Shaping a nanobody interface against a Streptomyces STAS domain-containing protein

The target, a STAS domain-containing protein from an unclassified Streptomyces, had the sequence: MLHVTARTGDHVTARLSEDVDLCSTPGLRAVGDRIIDEGCRHHTLDAHDTHRMDDTGITLLITWYSRLEQHGGTLRVIEVQAPSALCSCGSAWTQS

The starting nanobody (VHH) had the sequence: QVQLVESGGGLVQAGGSLRLSCAASGSIFRIFAMGWYRQAPGKERELVAAINTDGSTDYADSVKGRFTISRDNAKNTVYLQMNSLKPEDTAVYYCNFGVNLRAMRRGDGSDYWGKGTPVTVSS

The site had a hydrophobic side, formed by target Met53 and the helical Ile58, Leu61, Ile62 and Tyr65, and a polar side, formed by Glu79 and the loop backbone from Ala47 to His51. The binder's CDR1 loop lay on the first, CDR2 met the second, and CDR3 spanned both. Numbering is sequential along each chain. All structures and binding outcomes were computed predictions, not measurements. Each candidate was made from, and compared with, the baseline, the best design so far.

In the starting binder, Arg30 touched and hydrogen-bonded to target Tyr65, while Val99 rested against target Thr50 and Met53. R30I and V99Q were evaluated together, and the result was a far looser predicted binder. No reliable pose emerged, so contacts could not explain the loss, although burying a polar glutamine may have been costly.

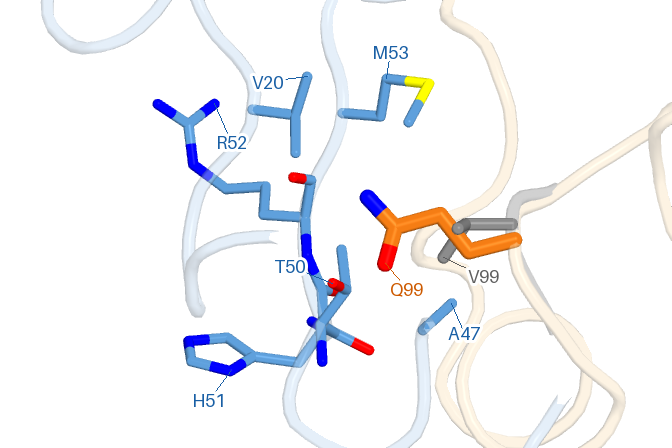
V99Q overlaid on the earlier pose near target Val20, Thr50 and Met53, with the old side chain gray, the new one orange and target residues blue. Throughout, dashed lines are the polar contacts of just the one model drawn; some don't hold up in repeat predictions, and the text doesn't count them.

D54E and S56R changed CDR2 residues that had no lasting contact, while R102K changed an arginine that bonded to the backbone of target His48 and paired with Glu79. The candidate was predicted to gain affinity and became the baseline. Lys102 only grazed the target, but Glu54 met target Ile78 and the Glu79 backbone, Arg56 formed a salt bridge with Glu79, and binder Thr53 bonded to the target Val77 backbone. The broader CDR2 contact probably outweighed what CDR3 gave up.

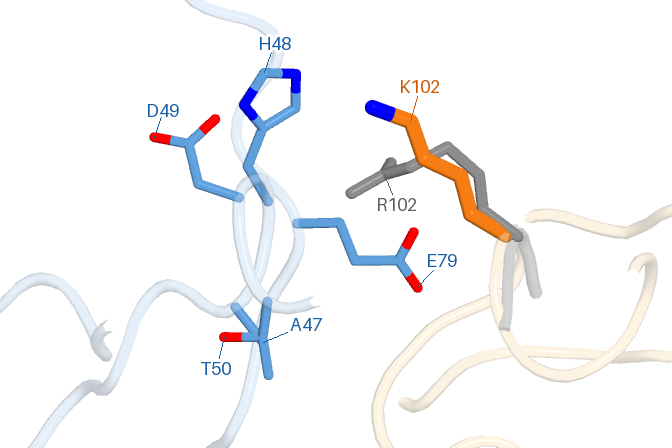
R102K beside target His48 and Glu79.

S27A and F32W altered CDR1, where Ser27 lay against target Ile62 and Tyr65, and Phe32 against target Met53, Ile58 and Leu61. The prediction flagged a large affinity loss. Both new residues kept those partners, although binder Ile28 left target Ile62. The bulkier indole may have fitted poorly, but the contacts explained little of so large a drop.

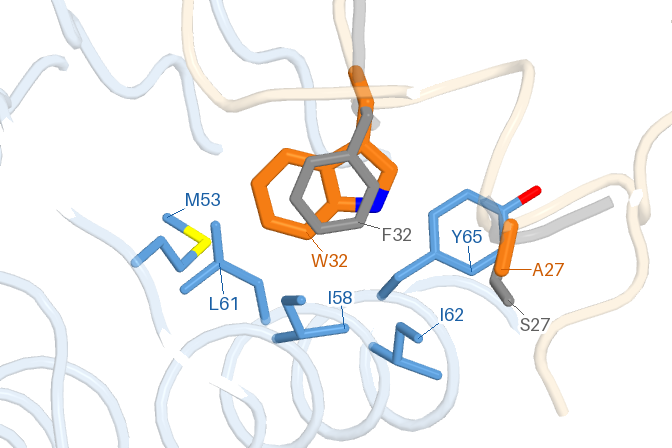
F32W and S27A against target Met53, Ile58, Leu61, Ile62 and Tyr65.

Binder Ile31 sat among target Leu61, Ile62, Tyr65 and Leu75, and Arg106 bonded to the target His51 backbone. Evaluating I31Y with R106D gave a much weaker predicted binder. Tyr31 hydrogen-bonded to target Glu69 but lost Leu61 and Leu75, its CDR1 neighbours shed helix contacts, and Asp106 had no stable partner. Tyrosine was perhaps too large and polar for this hydrophobic recess.

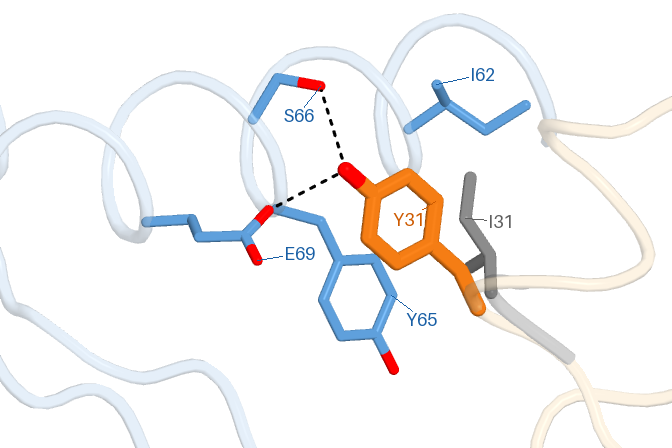
I31Y near target Ile62, Tyr65 and Glu69, with the old binder overlaid on the new pose.

F32A removed the ring lying on target Met53, Ile58 and Leu61, and R56A removed the charge paired with target Glu79. This candidate was expected to lose much of its affinity. Neither alanine held a contact, so lost hydrophobic burial and lost charge pairing could both have contributed.

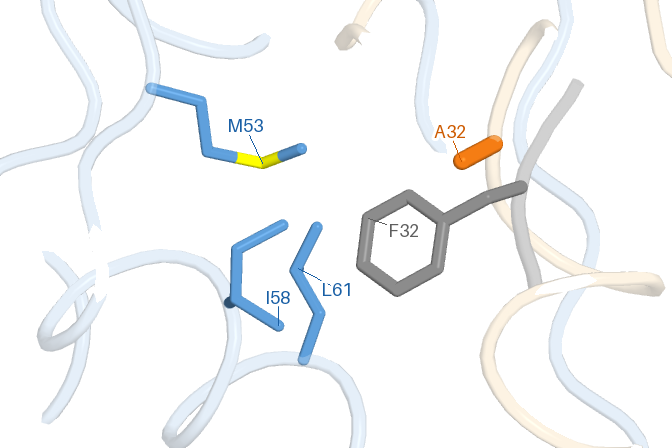
F32A opposite target Met53, Ile58 and Leu61.

N52S, K102R and M104L replaced, respectively, a hydrogen-bond partner of target Glu79, a lysine grazing target His48 and Glu79, and a methionine without steady contact. The prediction pointed to an affinity loss. Arg102 recovered its backbone bond and salt bridge, but binder Ser52 and Leu101 both lost Glu79. Restoring the arginine apparently did not compensate for the thinner network around that glutamate.

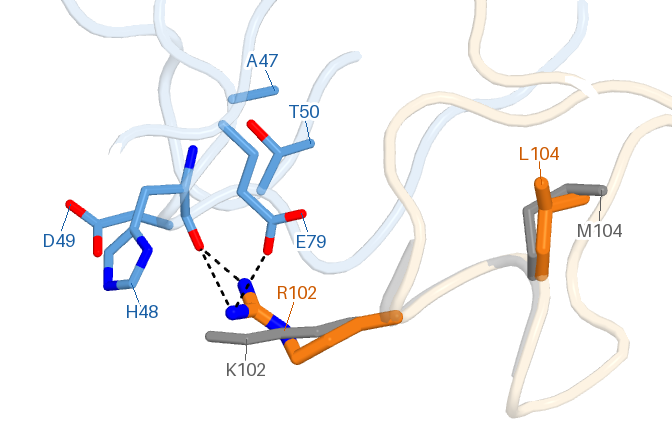
K102R and M104L, with target His48 and Glu79.

I31M changed the isoleucine between the target helix and Leu75, and S110W a serine that brushed target Ile58. The pair yielded a looser predicted binder than the baseline. Met31 kept the same partners, and Trp110 met target Ile58 and hydrogen-bonded to Asp55, but binder Arg56 lost its salt bridge. That loss, or methionine's greater flexibility, may have offset the added contact.

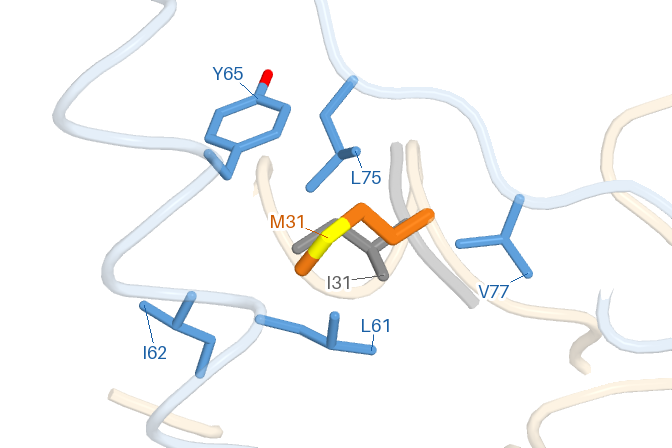
I31M among target Leu61, Ile62, Tyr65 and Leu75.

N100S shortened a residue that touched target Glu79 and bonded to the Ala47 and Thr50 backbones, while K102R again replaced the loosely engaged lysine. The candidate was predicted to keep roughly the baseline's affinity and was not retained. Ser100 lost only the Ala47 bond, Arg102 made glancing contacts, and binder Ala103 settled against target His51. The Ala47 bond therefore seemed dispensable.

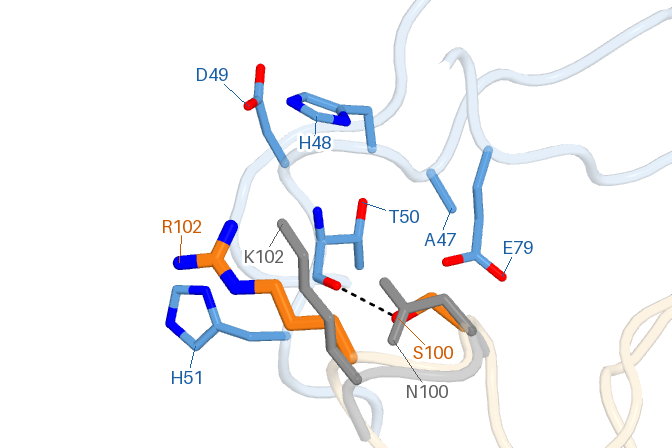
N100S and K102R near target Ala47, His48, Thr50 and Glu79.

S27I enlarged the serine beside target Ile62 and Tyr65, and T53A trimmed the threonine bonded to the target Val77 backbone. The calculation signalled a steep fall in affinity. Both new residues barely reached the target, and although binder Ile28 gained Tyr65 of the target, Ile31 and Phe32 lost helix contacts. A branched side chain may have displaced CDR1 while CDR2 lost an anchor.

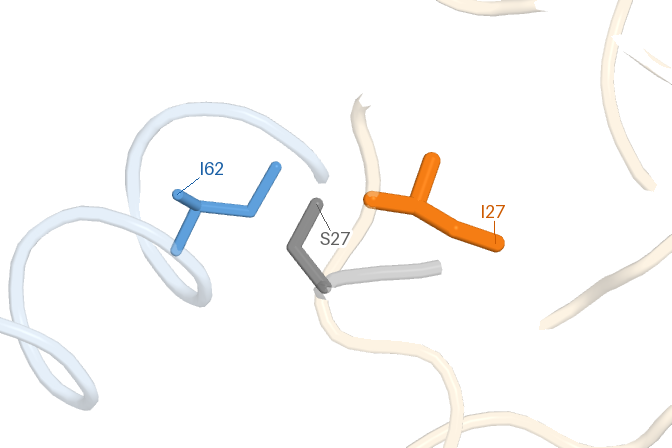
S27I beside target Ile62, with the old binder overlaid on the new pose.

Binder Asn52 and Arg56 both held target Glu79, by hydrogen bond and salt bridge respectively. When N52D and R56K were evaluated, predicted binding was weaker. Neither new residue kept a contact, and binder Thr53 and Glu54 lost their bonds to the target backbone. Aspartate probably repelled the glutamate, and lysine may have lacked arginine's reach.

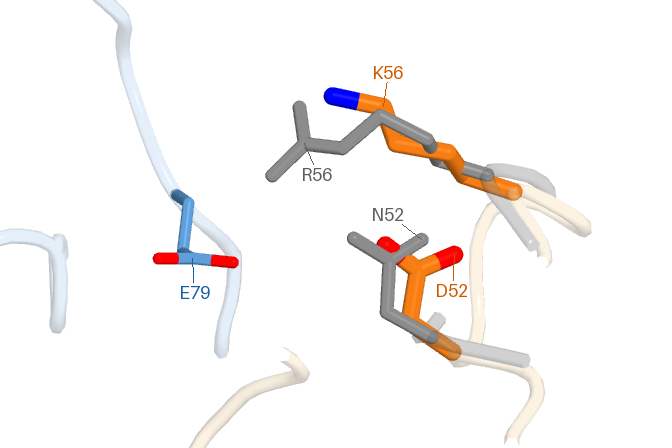
R56K and N52D around target Glu79.

M104L, R106N and D111K replaced an unengaged methionine, the arginine bonded to the target His51 backbone, and an aspartate near the like-charged target Asp55. The candidate was expected to bind about as tightly as the baseline, which stayed in place. None of the new residues made steady contact. Either these positions mattered little, or relief of repulsion balanced the lost bond.

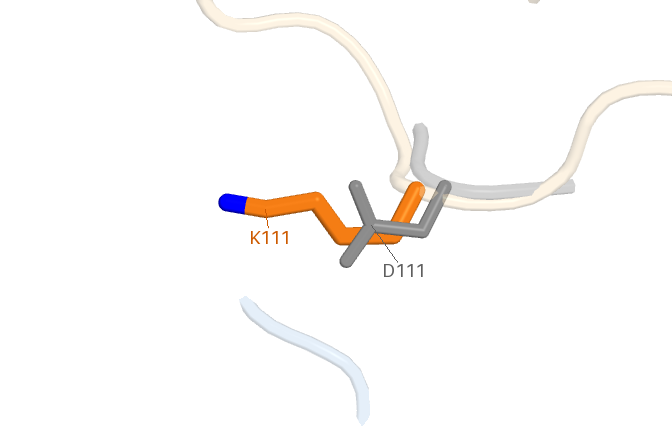
D111K, with no target residue close enough to be drawn.

F32L changed the ring on target Met53, Ile58 and Leu61, and N52Y the asparagine bonded to target Glu79. A large loss of predicted affinity was flagged. The pose shifted, leaving Leu32 against target Met53 and Val77, and Tyr52 scarcely reaching Glu79. Binder Glu54 and Arg56 also released that glutamate, while Arg56 and Asp58 met target Gln95. Less bulk at one position and more at the other may have unseated the binder.

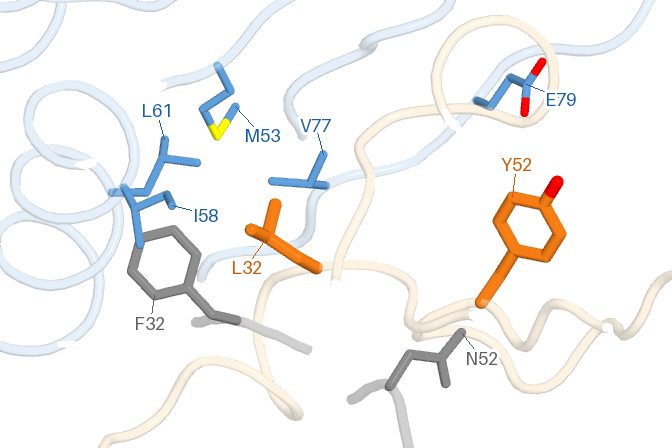
F32L and N52Y, with target Met53, Ile58, Leu61, Val77 and Glu79.

Binder Phe32 covered the hydrophobic patch around target Leu61, and Asn100 bonded to the target Ala47 and Thr50 backbones. With F32K and N100L, the modelled binder was far looser than the baseline. It could not be placed reliably, so its contacts were unknown. A charge among nonpolar groups and a side chain unable to hydrogen-bond were both plausible liabilities.

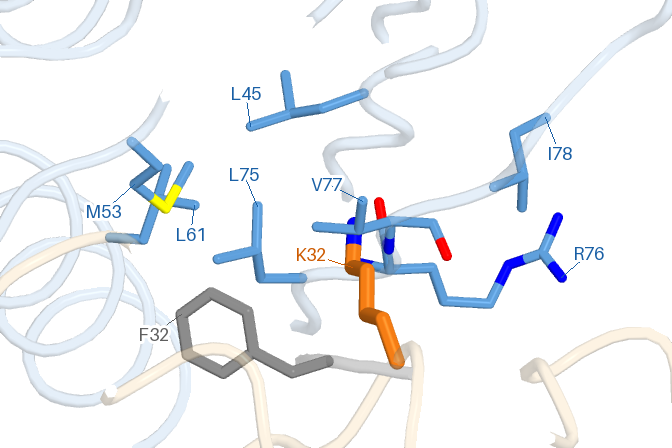
F32K overlaid on the earlier pose near target Met53, Leu61, Leu75 and Val77.

F32T, N52Y and S110A altered the same ring, the asparagine holding target Glu79, and the serine skimming target Ile58. The candidate was predicted to lose affinity heavily. Again no dependable pose was available to explain why, although the result fitted a preference for phenylalanine at binder position 32 and asparagine at 52.

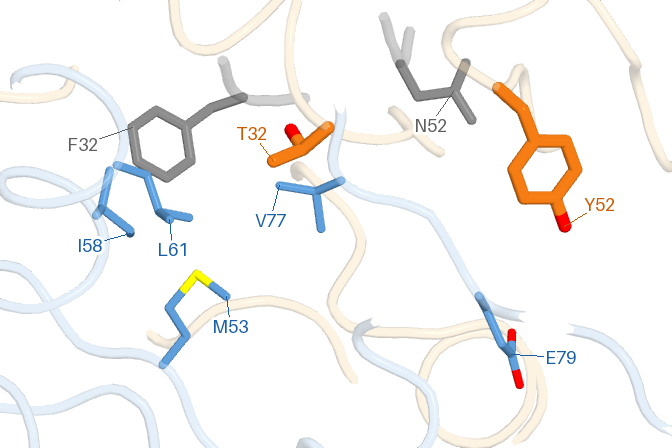
F32T and N52Y, with target Met53, Ile58, Leu61 and Glu79.

V99L enlarged the valine against target Thr50 and Met53, and S110A trimmed the serine near target Ile58. The prediction indicated reduced affinity. Leu99 additionally reached target Leu16, Val20 and Ala47, and Ala110 remained marginal, but binder Arg56 lost its salt bridge. The larger side chain may have filled the pocket at the expense of the fit elsewhere.

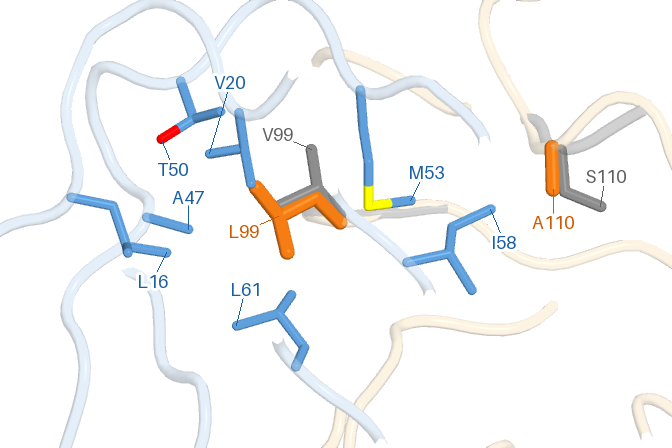
V99L and S110A, with target Leu16, Val20, Thr50, Met53 and Ile58.

N100S, at the asparagine bonded to target Ala47 and Thr50, was evaluated with S110R, at the serine brushing target Ile58. The result was a tighter predicted binder, and both replacements entered the baseline. Ser100 kept the Thr50 bond and Arg110 lay against Ile58. Binder Phe32, Arg56 and Phe97 gained target Ile62, Gln81 and Met53, respectively, although Arg106 lost its backbone bond. Since N100S had been neutral alongside K102R, arginine's long chain near an acidic helix residue was the likelier contributor, though it was never tested alone.

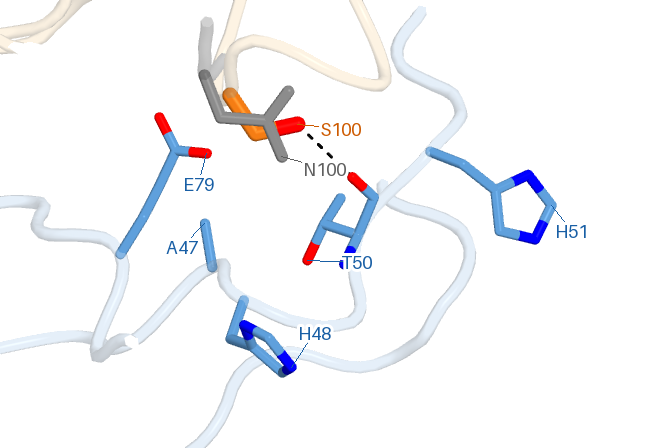
N100S beside target Ala47, Thr50 and Glu79.

F97L reduced a ring resting on target Met53 and Ile58, and R106N replaced an arginine now pressed against the like-charged target Arg52. The candidate was predicted to gain affinity, and both replacements were carried forward. Leu97 kept the Ile58 contact, Asn106 bonded to the target His51 backbone, and CDR1 exchanged some contacts. Relief of repulsion plausibly helped, which would fit R106N appearing in a neutral candidate before that close approach arose, but F97L could also have contributed.

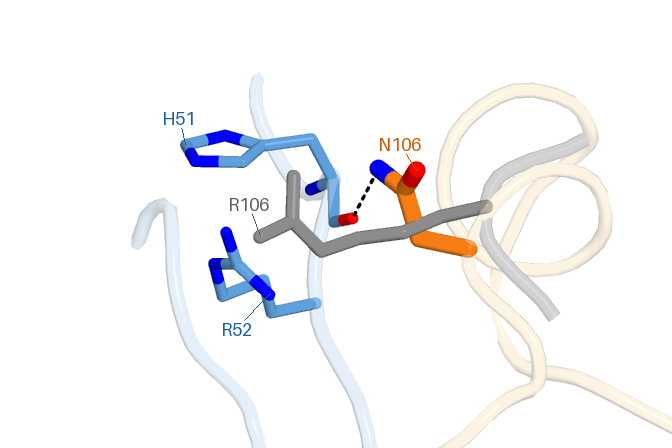
R106N beside target His51 and Arg52.

I31L, L101F and G109L changed an isoleucine on target Tyr65 and Leu75, a leucine whose backbone bonded to target Glu79, and a glycine skirting target Met53 to Asp55. The calculation flagged a large affinity loss. Leu31 added target Leu61 and Val77, Phe101 kept the backbone bond, and Leu109 stayed peripheral, but binder Asn52 and Arg56 both lost Glu79. The altered shapes may have pulled CDR2 out of place.

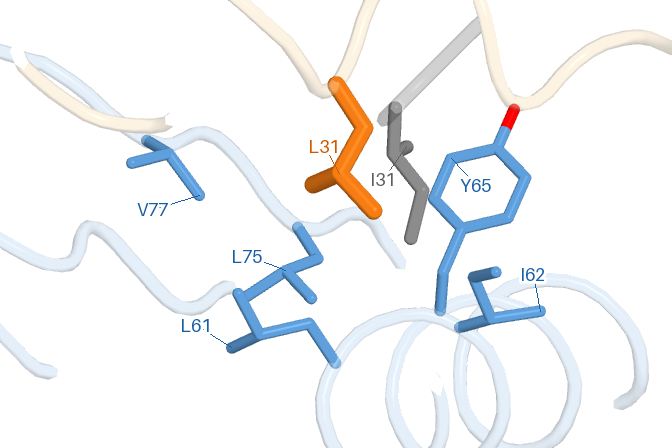
I31L among target Leu61, Tyr65, Leu75 and Val77.

The best design overall carried D54E, S56R, F97L, N100S, R102K, R106N and S110R. It had a confidently modelled interface and was predicted to bind far better than the start. Its sequence was: QVQLVESGGGLVQAGGSLRLSCAASGSIFRIFAMGWYRQAPGKERELVAAINTEGRTDYADSVKGRFTISRDNAKNTVYLQMNSLKPEDTAVYYCNLGVSLKAMRNGDGRDYWGKGTPVTVSS

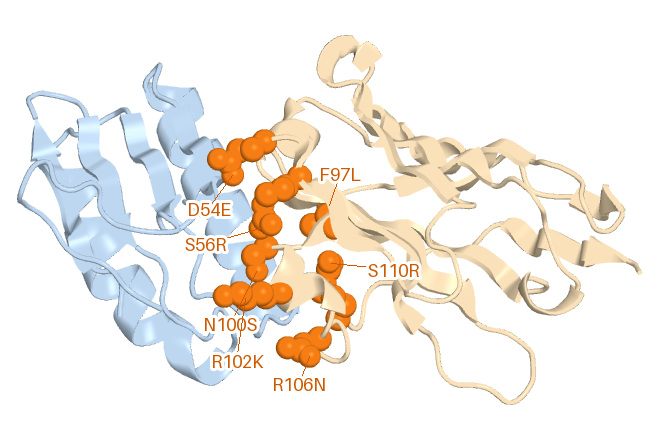
The final complex, with the target pale blue, the binder pale orange and side chains that differ from the start as orange spheres.

On the hydrophobic side, the predictions favored closely fitting side chains: a small Ser27 at target Tyr65, Ile28 and Ile31 along the target helix, Phe32 over target Ile58, Leu61 and Ile62, and a compact Val99 beside target Met53. Every candidate that altered binder position 27, 31, 32 or 99 fared worse, even with added contacts, although each also carried other replacements.

On the polar side, they favored surrounding target Glu79 with a neutral amide at binder position 52, arginine at 56 and the backbone of Leu101. Binder Thr53, Glu54, Ser100, Lys102 and Asn106 supplied hydrogen bonds to the target backbone, and in the final model Arg110 both covered target Ile58 and paired with Asp55. The predictions argued against resizing the hydrophobic anchors or making them polar, placing like charges beside target Glu79 or Arg52, and gaining extra packing at the cost of the Glu79 network.